Researcher: The target is a DUF7673 domain-containing protein from Pseudomonadaceae, and the binder is an antibody Fv.

Target sequence: MGRSISATLAKALAYQLQRPAIVIAGEQALHRLIPVALRDSGQSRVIGRLLLNLYDGSAYPFDLTELRLLDLELFEDSLRVLMLDYSPEVNVHERVPNGTAIWQRLIALWAPAAVTK

Starting design: VH: EVKLVESGGGLVKPGGSLKLSCAASGFTFSDYLMSWVRQSPEKRLEWVAEVWVILGKKYYPDTVTGRFTISRDNAKNILYLEMSSLRSEDTAMYYCTRDIDSDDSDRAFAYWGQGTLVTVSA VL: DILLTQSPASLSASVGETVTITCRASENVLKELAWYQQKQGKSPQLLVYNADNLFEGVPSRFSGSGSDTQFSLKINTLQPEDFGTYYCQHGLILPYTFGGGTKLEIK

The two are predicted to dock like this:
Amino acid sequence: MGRSISATLAKALAYQLQRPAIVIAGEQALHRLIPVALRDSGQSRVIGRLLLNLYDGSAYPFDLTELRLLDLELFEDSLRVLMLDYSPEVNVHERVPNGTAIWQRLIALWAPAAVTK
Amino acid sequence: EVKLVESGGGLVKPGGSLKLSCAASGFTFSDYLMSWVRQSPEKRLEWVAEVWVILGKKYYPDTVTGRFTISRDNAKNILYLEMSSLRSEDTAMYYCTRDIDSDDSDRAFAYWGQGTLVTVSA
Amino acid sequence: DILLTQSPASLSASVGETVTITCRASENVLKELAWYQQKQGKSPQLLVYNADNLFEGVPSRFSGSGSDTQFSLKINTLQPEDFGTYYCQHGLILPYTFGGGTKLEIK
């Protein structure tokens, strides 16, 4: 067997071939998730905090078990965005037109309150 | 059969105050984001306040921030708009509006009352 | 603030014609755009939300399209009750804003 080296290389090559489709699907999912995240619901909070985590993970930690609160379509879109962000060429907010204004709003809505002192 | 009925409008001098009310029926009031939208004599529409459901957060445009306060009484199914330091440019028909759905997945002003007229003049 | 520019500002048409009204946003609003109809002396009424979703009870001769910064409302086979003023409105980020309106008059 050369299966371990050959299989590892084949998987990496398959991912590289799939990457353009992953980017398209992920950006489309991101465009669907953003309006939901800017709303007033429990699902909006989950998606908003997920998008903040992808933007700055050290500033905005995220509890993965909150994904259980999402409707199936929103959960599937979240997975598409995670696939997109696995090896990002740019920060998540740079993939969206008007992204700086959108993430400023997401911070205002969903960032945890700062503990001062 | 969503029904929204505004009241409390009238004539007031600049610098004065008014409190508008909106009686709501035909839906579970506490489940919906509620807003106020106004229409000037020139027919320009302007959103002026919203109040959120779960966190009760309140938002306003810069044109009215610090002068207008939205509030809701979920026990009585009434939305309020307290207006102070009124100016001539606040003259408008004021509409109570309800969001399109209770899960807040789409944002639009789906239901409107008949409006209540506020006139601010010397 | 995001500016919405409607075209045309006014339009004359006959019953039975098909008309298109446009709305251009100064910044990208994704698909977060709604259309309203206001008849003289009445409150605005929602026609279309999320760019292309028809609100319940709205006749199928109305349709919306577009995304990002360019949006259209199309009215097929105009009926007498369709004359009035039409407004677009974005709901992506605060403040929400409305277009200046398009007055549709009978020719």
């Amino acid at each position: 067997m050369g299966r371990s080296i050959s299989a590892t290389l084949a998987k990496a090559l398959a991912y590289q071939l799939q990457r353009p489709a992953i980017v398209i699907a992920g950006e489309q999912a991101l465009h669907r998730l953003i309006p939901v995240a800017l709303r007033d619901s429990g699902q909006s909070r989950v998606i908003g905090r997920l998008l903040l985590n992808l933007y700055d993970g050290s500033a905005y930690p995220f509890d993965l078990t909150e994904l259980r609160l999402l409707d199936l379509e929103l959960f599937e879109d979240s997975l598409r965005v995670l696939m997109l962000d696995y090896s990002p060429e740019v920060n998540v907010h740079e993939r969206v037109p008007n992204g700086t204004a959108i993430w400023q709003r997401l911070i205002a809505l969903w960032a945890p309150a700062a503990v001062t002192k | 059969e969503v029904k929204l009925v505004e009241s409390g409008g009238g004539l007031v001098k600049p610098g004065g105050s008014l409190k508008l009310s909106c009686a709501a029926s035909g839906f579970t009031f506490s489940d919906y984001l509620m807003s106020w939208v106004r229409q000037s004599p020139e027919k320009r529409l302007e959103w002026v306040a919203e109040v959120w459901v779960i966190l009760g957060k309140k938002y306003y445009p810069d044109t009215v921030t610090g002068r207008f306060t939205i509030s809701r009484d979920n026990a009585k199914n009434i939305l309020y708009l307290e207006m102070s330091s009124l100016r001539s440019e606040d003259t408008a028909m004021y509409y109570c509006t309800r969001d399109i759905d209770s899960d807040d997945s789409d944002r639009a002003f789906a239901y409107w009352g008949q409006g209540t007229l506020v006139t601010v003049s010397a | 603030d995001i500016l919405l520019t409607q075209s045309p500002a006014s339009l004359s048409a006959s019953v039975g014609e098909t008309v298109t009204i446009t709305c251009r946003a100064s910044e990208n609003v994704l698909k977060e755009l709604a259309w309203y109809q206001q008849k003289q002396g009445k409150s605005p009424q929602l026609l279309v939300y999320n760019a292309d979703n028809l609100f319940e009870g709205v006749p199928s001769r109305f349709s919306g399209s577009g995304s990002d910064t360019q949006f259209s409302l199309k009215i097929n086979t105009l009926q007498p009750e369709d004359f009035g003023t039409y407004y677009c409105q974005h709901g992506l980020i605060l403040p929400y804003t409305f277009g200046g309106g398009t007055k549709l008059e009978i020719k």

How does the Fv sit?

Modeller: The structures and binding effects here are all computed, so experiments might show otherwise. Numbering is sequential along each chain; binder residues carry VH or VL, and the rest are the target's.

In CDR-H2, VH W52 lies against D40, L109 and W110, VH V53 makes a backbone hydrogen bond to D40, and VH Y59 meets R105. In CDR-H3, VH R107 sits beside R39. CDR-L1 covers H31, I34, P35, P97 and N98, while CDR-L3 reaches L38, I102 and R105.

Researcher: What does VL E32->D do?

Modeller: VL E32, in CDR-L1, rests on P35. Predicted affinity is essentially unchanged, so the starting design remains the running best. The shorter aspartate makes no lasting contact, and VH W52 loses W110, suggesting that neither contact matters much at this stage.

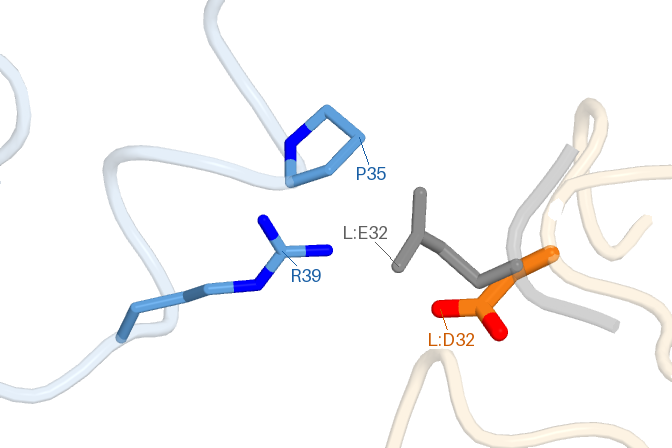
VL E32->D near target P35 and R39, with the old side chain gray, the new one orange and target residues blue. Throughout, dashed lines are the polar contacts of just the one model drawn; some don't hold up in repeat predictions, and the text doesn't count them.

Researcher: And VL I93->L?

Modeller: This CDR-L3 isoleucine only grazes L38, N98, A101 and R105. The substitution is expected to enhance affinity and is carried forward. Leucine settles against R105, although VH W52 loses W110. Moving the branch farther from the backbone probably helps it meet the hydrocarbon part of the arginine.

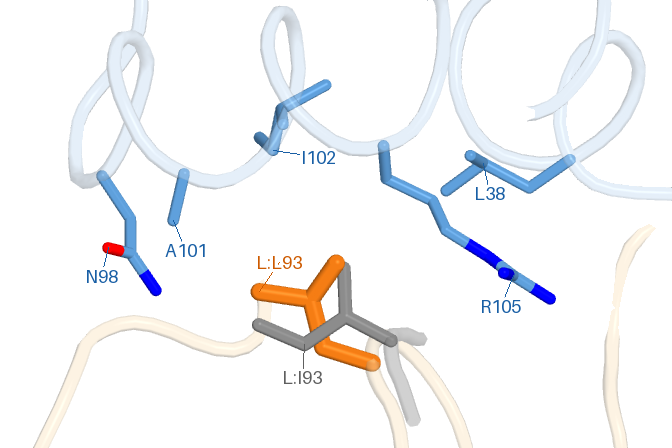
VL I93->L with target L38, N98, A101, I102 and R105.

Researcher: What about VH L33->V?

Modeller: VH L33, in CDR-H1, has no stable contact with the target. Predicted affinity stays about level, and the running best keeps leucine. Valine makes no contact either, which may be why little changes.

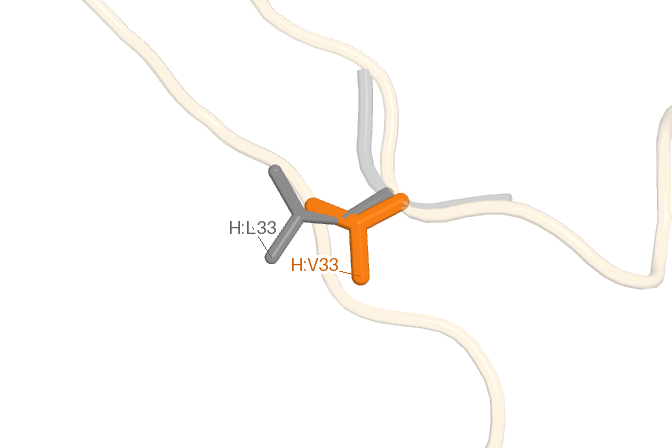
VH L33->V, with no target residue close enough to draw.

Researcher: What if VH I54->Y, VH I100->L, VH S102->G and VL L92->E come together?

Modeller: VH I54 touches D40 and S41, with a backbone hydrogen bond to D40. The two CDR-H3 residues make no steady contact, and VL L92 brushes L38 and I102. Predicted affinity decreases sharply, and nothing is kept. No reliable binding pose emerges. A charge near hydrophobic L38 and I102, or a ring crowding the D40 loop, could be responsible, but the effects cannot be separated.

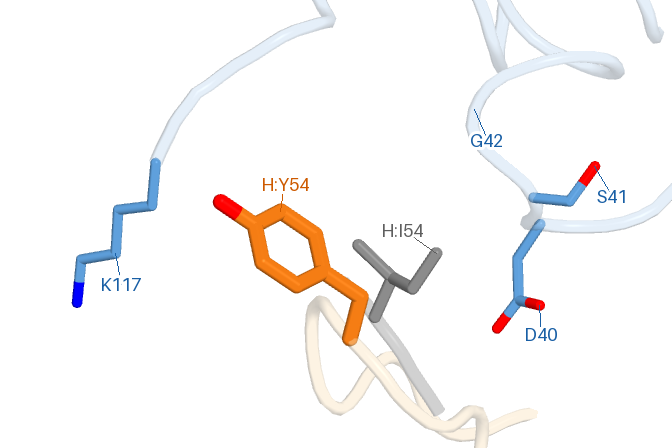
VH I54->Y laid onto the earlier pose, with target D40, S41, G42 and K117.

Researcher: And VH I54->K alone?

Modeller: It replaces the same CDR-H2 isoleucine against D40 and S41. This is expected to reduce affinity greatly, so isoleucine stays. The Fv can no longer be placed with confidence, leaving no contacts to explain why. A nearby aspartate evidently does not guarantee that lysine will help.

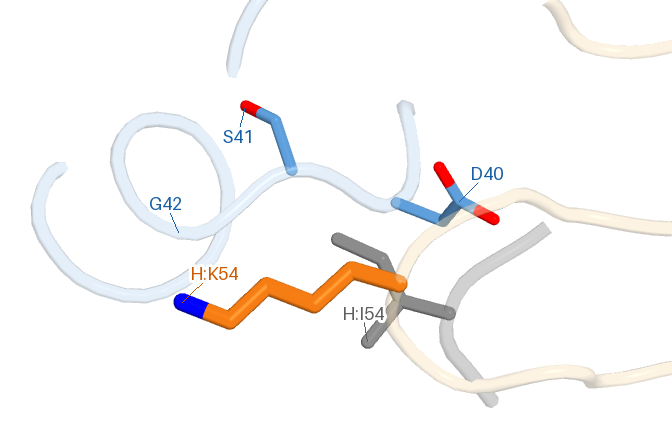
VH I54->K beside target D40, S41 and G42.

Researcher: How does a design with VH G56->N, VH R107->K, VH F109->Y and VL G91->N fare?

Modeller: Of these, only VH R107 touches the target, placing its positive charge close to that of R39. Predicted affinity increases, and all four join the running best. Lysine still lies against R39 without the close approach of like charges, while the other three make no steady contact. Reduced repulsion is plausible, though no single substitution can take the credit.

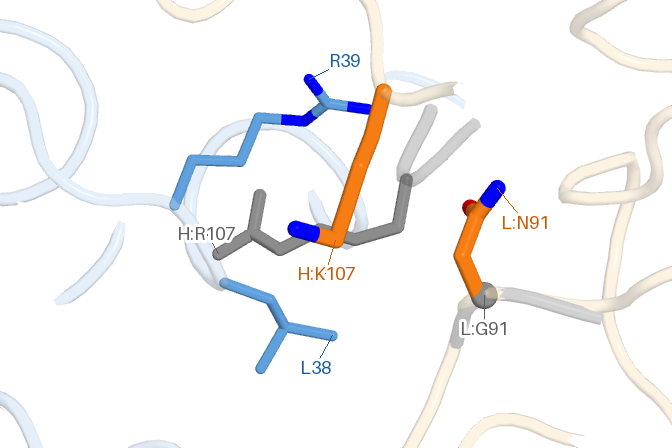
VH R107->K and VL G91->N with target L38 and R39.

Researcher: What happens with VH L55->F?

Modeller: VH L55, in CDR-H2, touches W110 and makes a backbone hydrogen bond to D40. Phenylalanine is expected to enhance affinity and is retained. It keeps both interactions and adds S41, G42 and R45. VH W52 regains W110 and VH K57 rests on L109, though VH I54 loses S41. The broad ring probably fills the space between the D40 loop and W110 more fully.

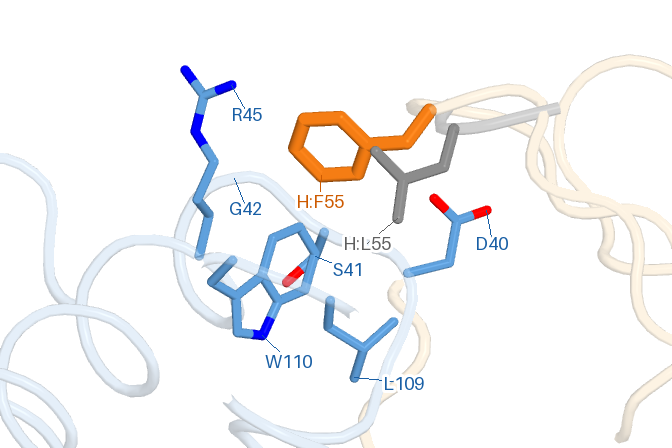
VH L55->F among target D40, S41, G42, R45, L109 and W110.

Researcher: And VL L93->V?

Modeller: VL L93 now sits against A101, I102 and R105. There is a large decrease in predicted affinity, so leucine remains. Valine holds only I102; VL L92 also picks up I102, while VL L30 loses P35. Valine seems too short to span this helix face and, like the original isoleucine, branches close to the backbone.

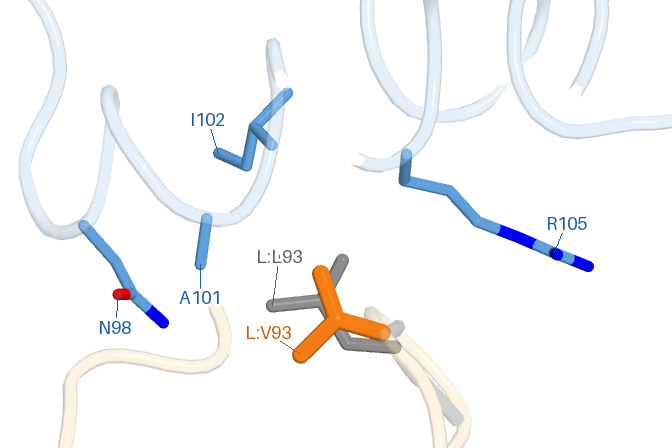
VL L93->V with target N98, A101, I102 and R105.

Researcher: What does VH F55->G do?

Modeller: It removes the ring lying against S41, G42, R45 and W110. Predicted affinity decreases steeply, and the running best stands. Glycine has no lasting contact, VH I54 loses its hold on D40, and VH W52 leaves R39. Lost packing and added flexibility may together unsettle CDR-H2.

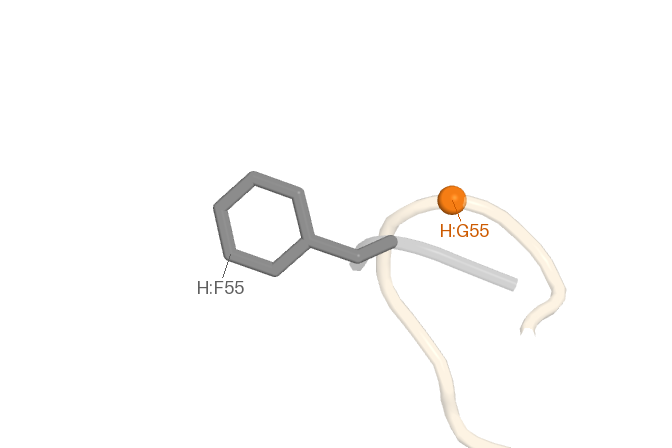
VH F55->G, with the old binder laid onto the new pose and no target residue close enough to draw.

Researcher: How about VH Y59->V with VL L92->K, VL L93->F and VL L94->R?

Modeller: VH Y59, VL L93 and VL L94 all meet R105. VL L93 also covers A101 and I102, and VL L92 skims L38 and I102. The set is expected to reduce affinity severely and is dropped. There is no dependable pose, but adding positive charges near R105 while reshaping the packing around it is a possible cause.

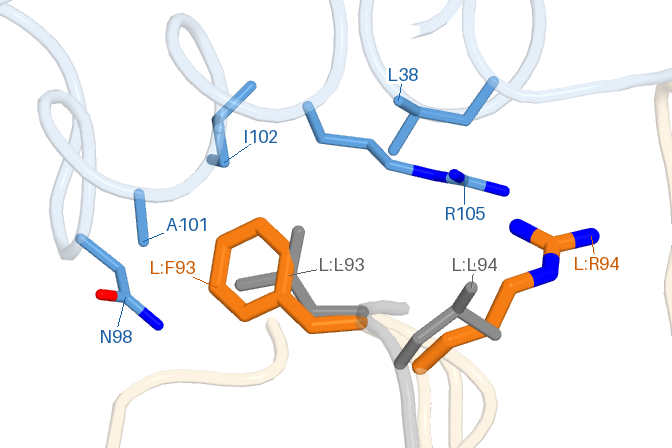
VL L93->F and VL L94->R laid onto the earlier pose, with target L38, N98, A101, I102 and R105.

Researcher: And VL L94->W by itself?

Modeller: That CDR-L3 leucine leans on R105. With tryptophan, predicted affinity decreases, so leucine is kept. The ring reaches both R105 and L109, but VH Y59 loses R105 and VL N28 loses its backbone hydrogen bond to N98. Its bulk may displace more useful contacts than it adds.

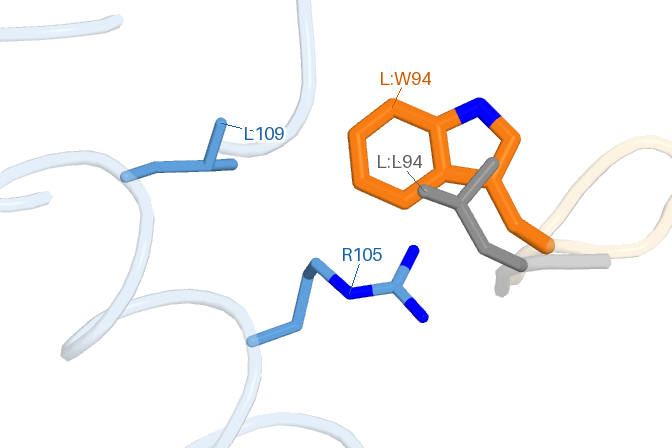
VL L94->W beside target R105 and L109.

Researcher: What about VH L33->V together with VH I54->R?

Modeller: VH L33 has no steady contact, while VH I54 lies against D40 and makes a backbone hydrogen bond to it. Predicted affinity increases, making this the running best. Valine now touches D40, and arginine preserves the isoleucine's interactions. Arginine's charge might suit D40, but no salt bridge appears, and lysine here was strongly disfavored. Valine alone was neutral in an earlier design, so the gain can only be assigned to the pair.

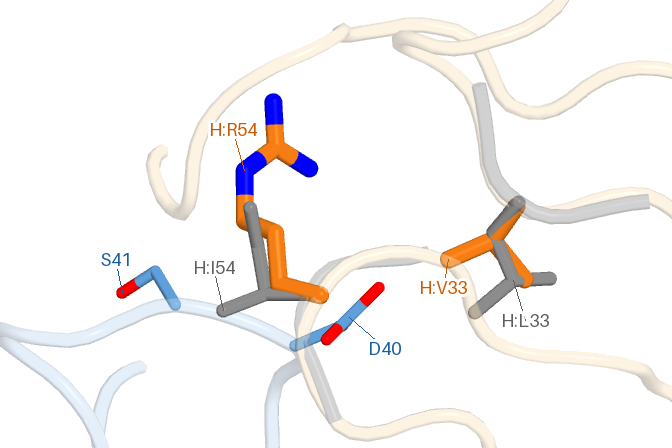
VH I54->R and VH L33->V with target D40 and S41.

Researcher: What follows from VH W52->K, VH R54->Y, VH K57->I and VL E27->Y?

Modeller: VH W52 spans L38, R39, D40, L109 and W110. VH R54 holds D40, VH K57 touches L109, and VL E27 hydrogen-bonds to N98. This design is expected to reduce affinity greatly and is set aside. Its pose is too uncertain to read. Losing the tryptophan's broad surface could be costly, but all four substitutions alter contact residues.

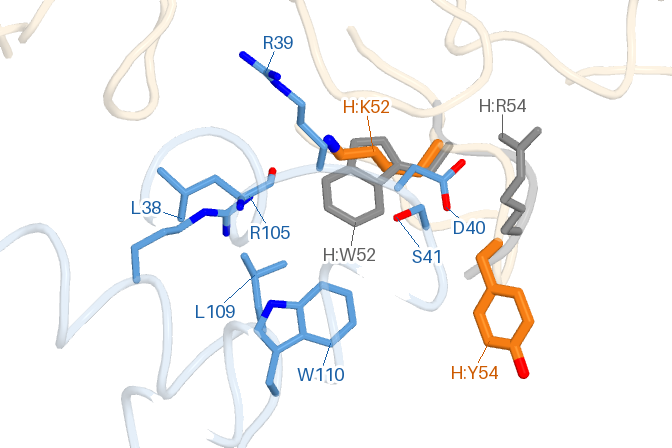
VH W52->K and VH R54->Y laid onto the earlier pose, with target residues including L38, R39, D40, L109 and W110.

Researcher: And VH R54->N, VH D104->Q, VL L30->F and VL L92->P?

Modeller: VH R54 engages D40. VH D104, in CDR-H3, nestles against V36, R39 and S41, with hydrogen bonds to S41 and Q43 and a backbone one to R39. VL L30 touches H31 and I34, and VL L92 grazes L38 and I102. Predicted affinity decreases, and none is adopted.

Asparagine adds a hydrogen bond to the D40 backbone, and phenylalanine adds P35 and I102. However, glutamine merely touches D40 and S41, without the aspartate's hydrogen bonds, and proline only brushes L38. VL N28 also loses its bond to N98, and VL L93 leaves A101. The lost polar interactions may outweigh the gains, though no substitution is isolated.

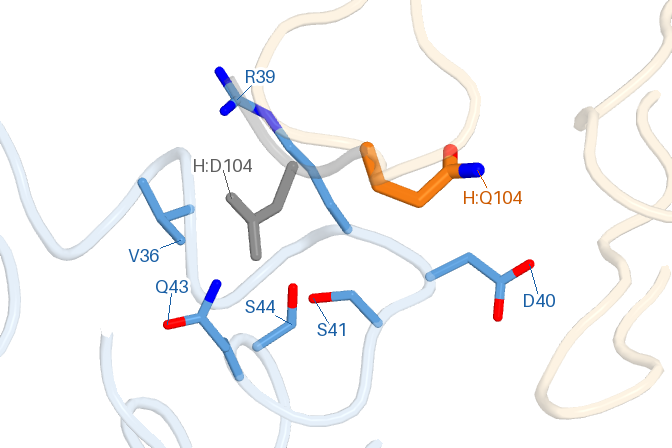
VH D104->Q with target V36, R39, D40, S41, Q43 and S44.

Researcher: How do VH W52->Y, VH R54->I, VH K107->N and VL E32->A fare together?

Modeller: VH W52 bridges the D40 loop and the helix bearing L109 and W110, and VH R54 holds D40. VH K107 hardly reaches R39, while VL E32 touches P35 and now forms a salt bridge with R39. Predicted affinity decreases sharply, leaving the running best unchanged. No trustworthy pose results, so the smaller ring and the removed salt bridge are only candidate explanations.

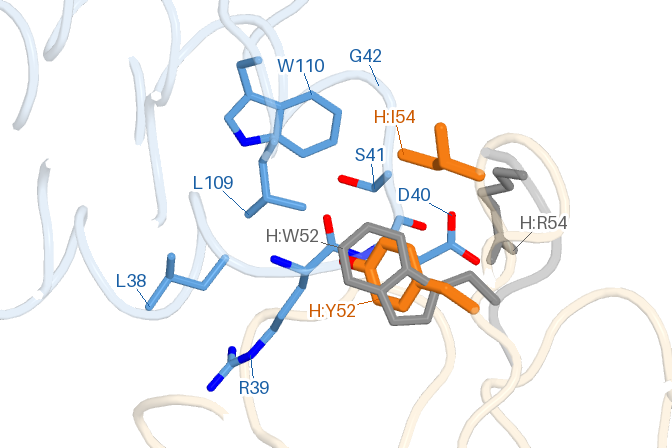
VH W52->Y and VH R54->I laid onto the earlier pose, with target residues including R39, D40, S41, L109 and W110.

Researcher: What about VH F55->V?

Modeller: VH F55 covers D40, S41, G42, R45 and W110. Valine is expected to reduce affinity and is not kept. It retains only W110 and the backbone hydrogen bond to D40. VH W52 loses W110, VH K57 loses L109, and VH D104 trades V36 for D40. Together with leucine and glycine, this suggests that smaller side chains leave the site underfilled.

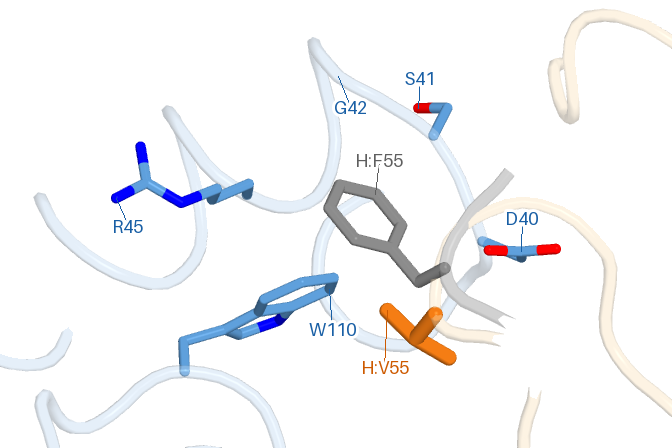
VH F55->V with target D40, S41, G42, R45 and W110.

Researcher: Which design is best overall?

Modeller: The one carrying VH L33->V, VH I54->R, VH L55->F, VH G56->N, VH R107->K, VH F109->Y, VL G91->N and VL I93->L. Its predicted affinity is far above that of the start, and its interface is modelled with confidence.

Final design: VH: EVKLVESGGGLVKPGGSLKLSCAASGFTFSDYVMSWVRQSPEKRLEWVAEVWVRFNKKYYPDTVTGRFTISRDNAKNILYLEMSSLRSEDTAMYYCTRDIDSDDSDKAYAYWGQGTLVTVSA VL: DILLTQSPASLSASVGETVTITCRASENVLKELAWYQQKQGKSPQLLVYNADNLFEGVPSRFSGSGSDTQFSLKINTLQPEDFGTYYCQHNLLLPYTFGGGTKLEIK

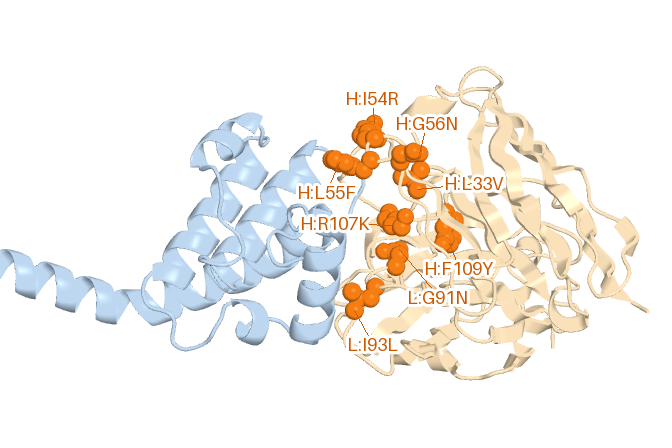
The whole final complex, with the target pale blue, the binder pale orange and side chains that differ from the start as orange spheres.

Researcher: So what does this target want from a binder?

Modeller: The predictions favor large aromatics at VH W52 and VH F55, linking the D40 loop to W110, while VH V53, VH R54 and VH F55 make backbone hydrogen bonds to D40. Around R105, they favor leucines at VL 93 and VL 94, alongside VH Y59. The evidence is clearest for VH F55 and those leucines, where single substitutions isolate the effect.

The favored design also has polar anchors, less directly tested: VH D104 at S41 and Q43, VL E32 at R39, and VL E27 and VL N28 at N98. Arginine at VH 54 is supported only together with VH V33.

The predictions argue against shrinking VH F55 or VL L93, tryptophan at VL 94, and lysine at VH 54. More tentatively, they disfavor crowding R39 or R105 with positive charge and replacing several established contact residues at once.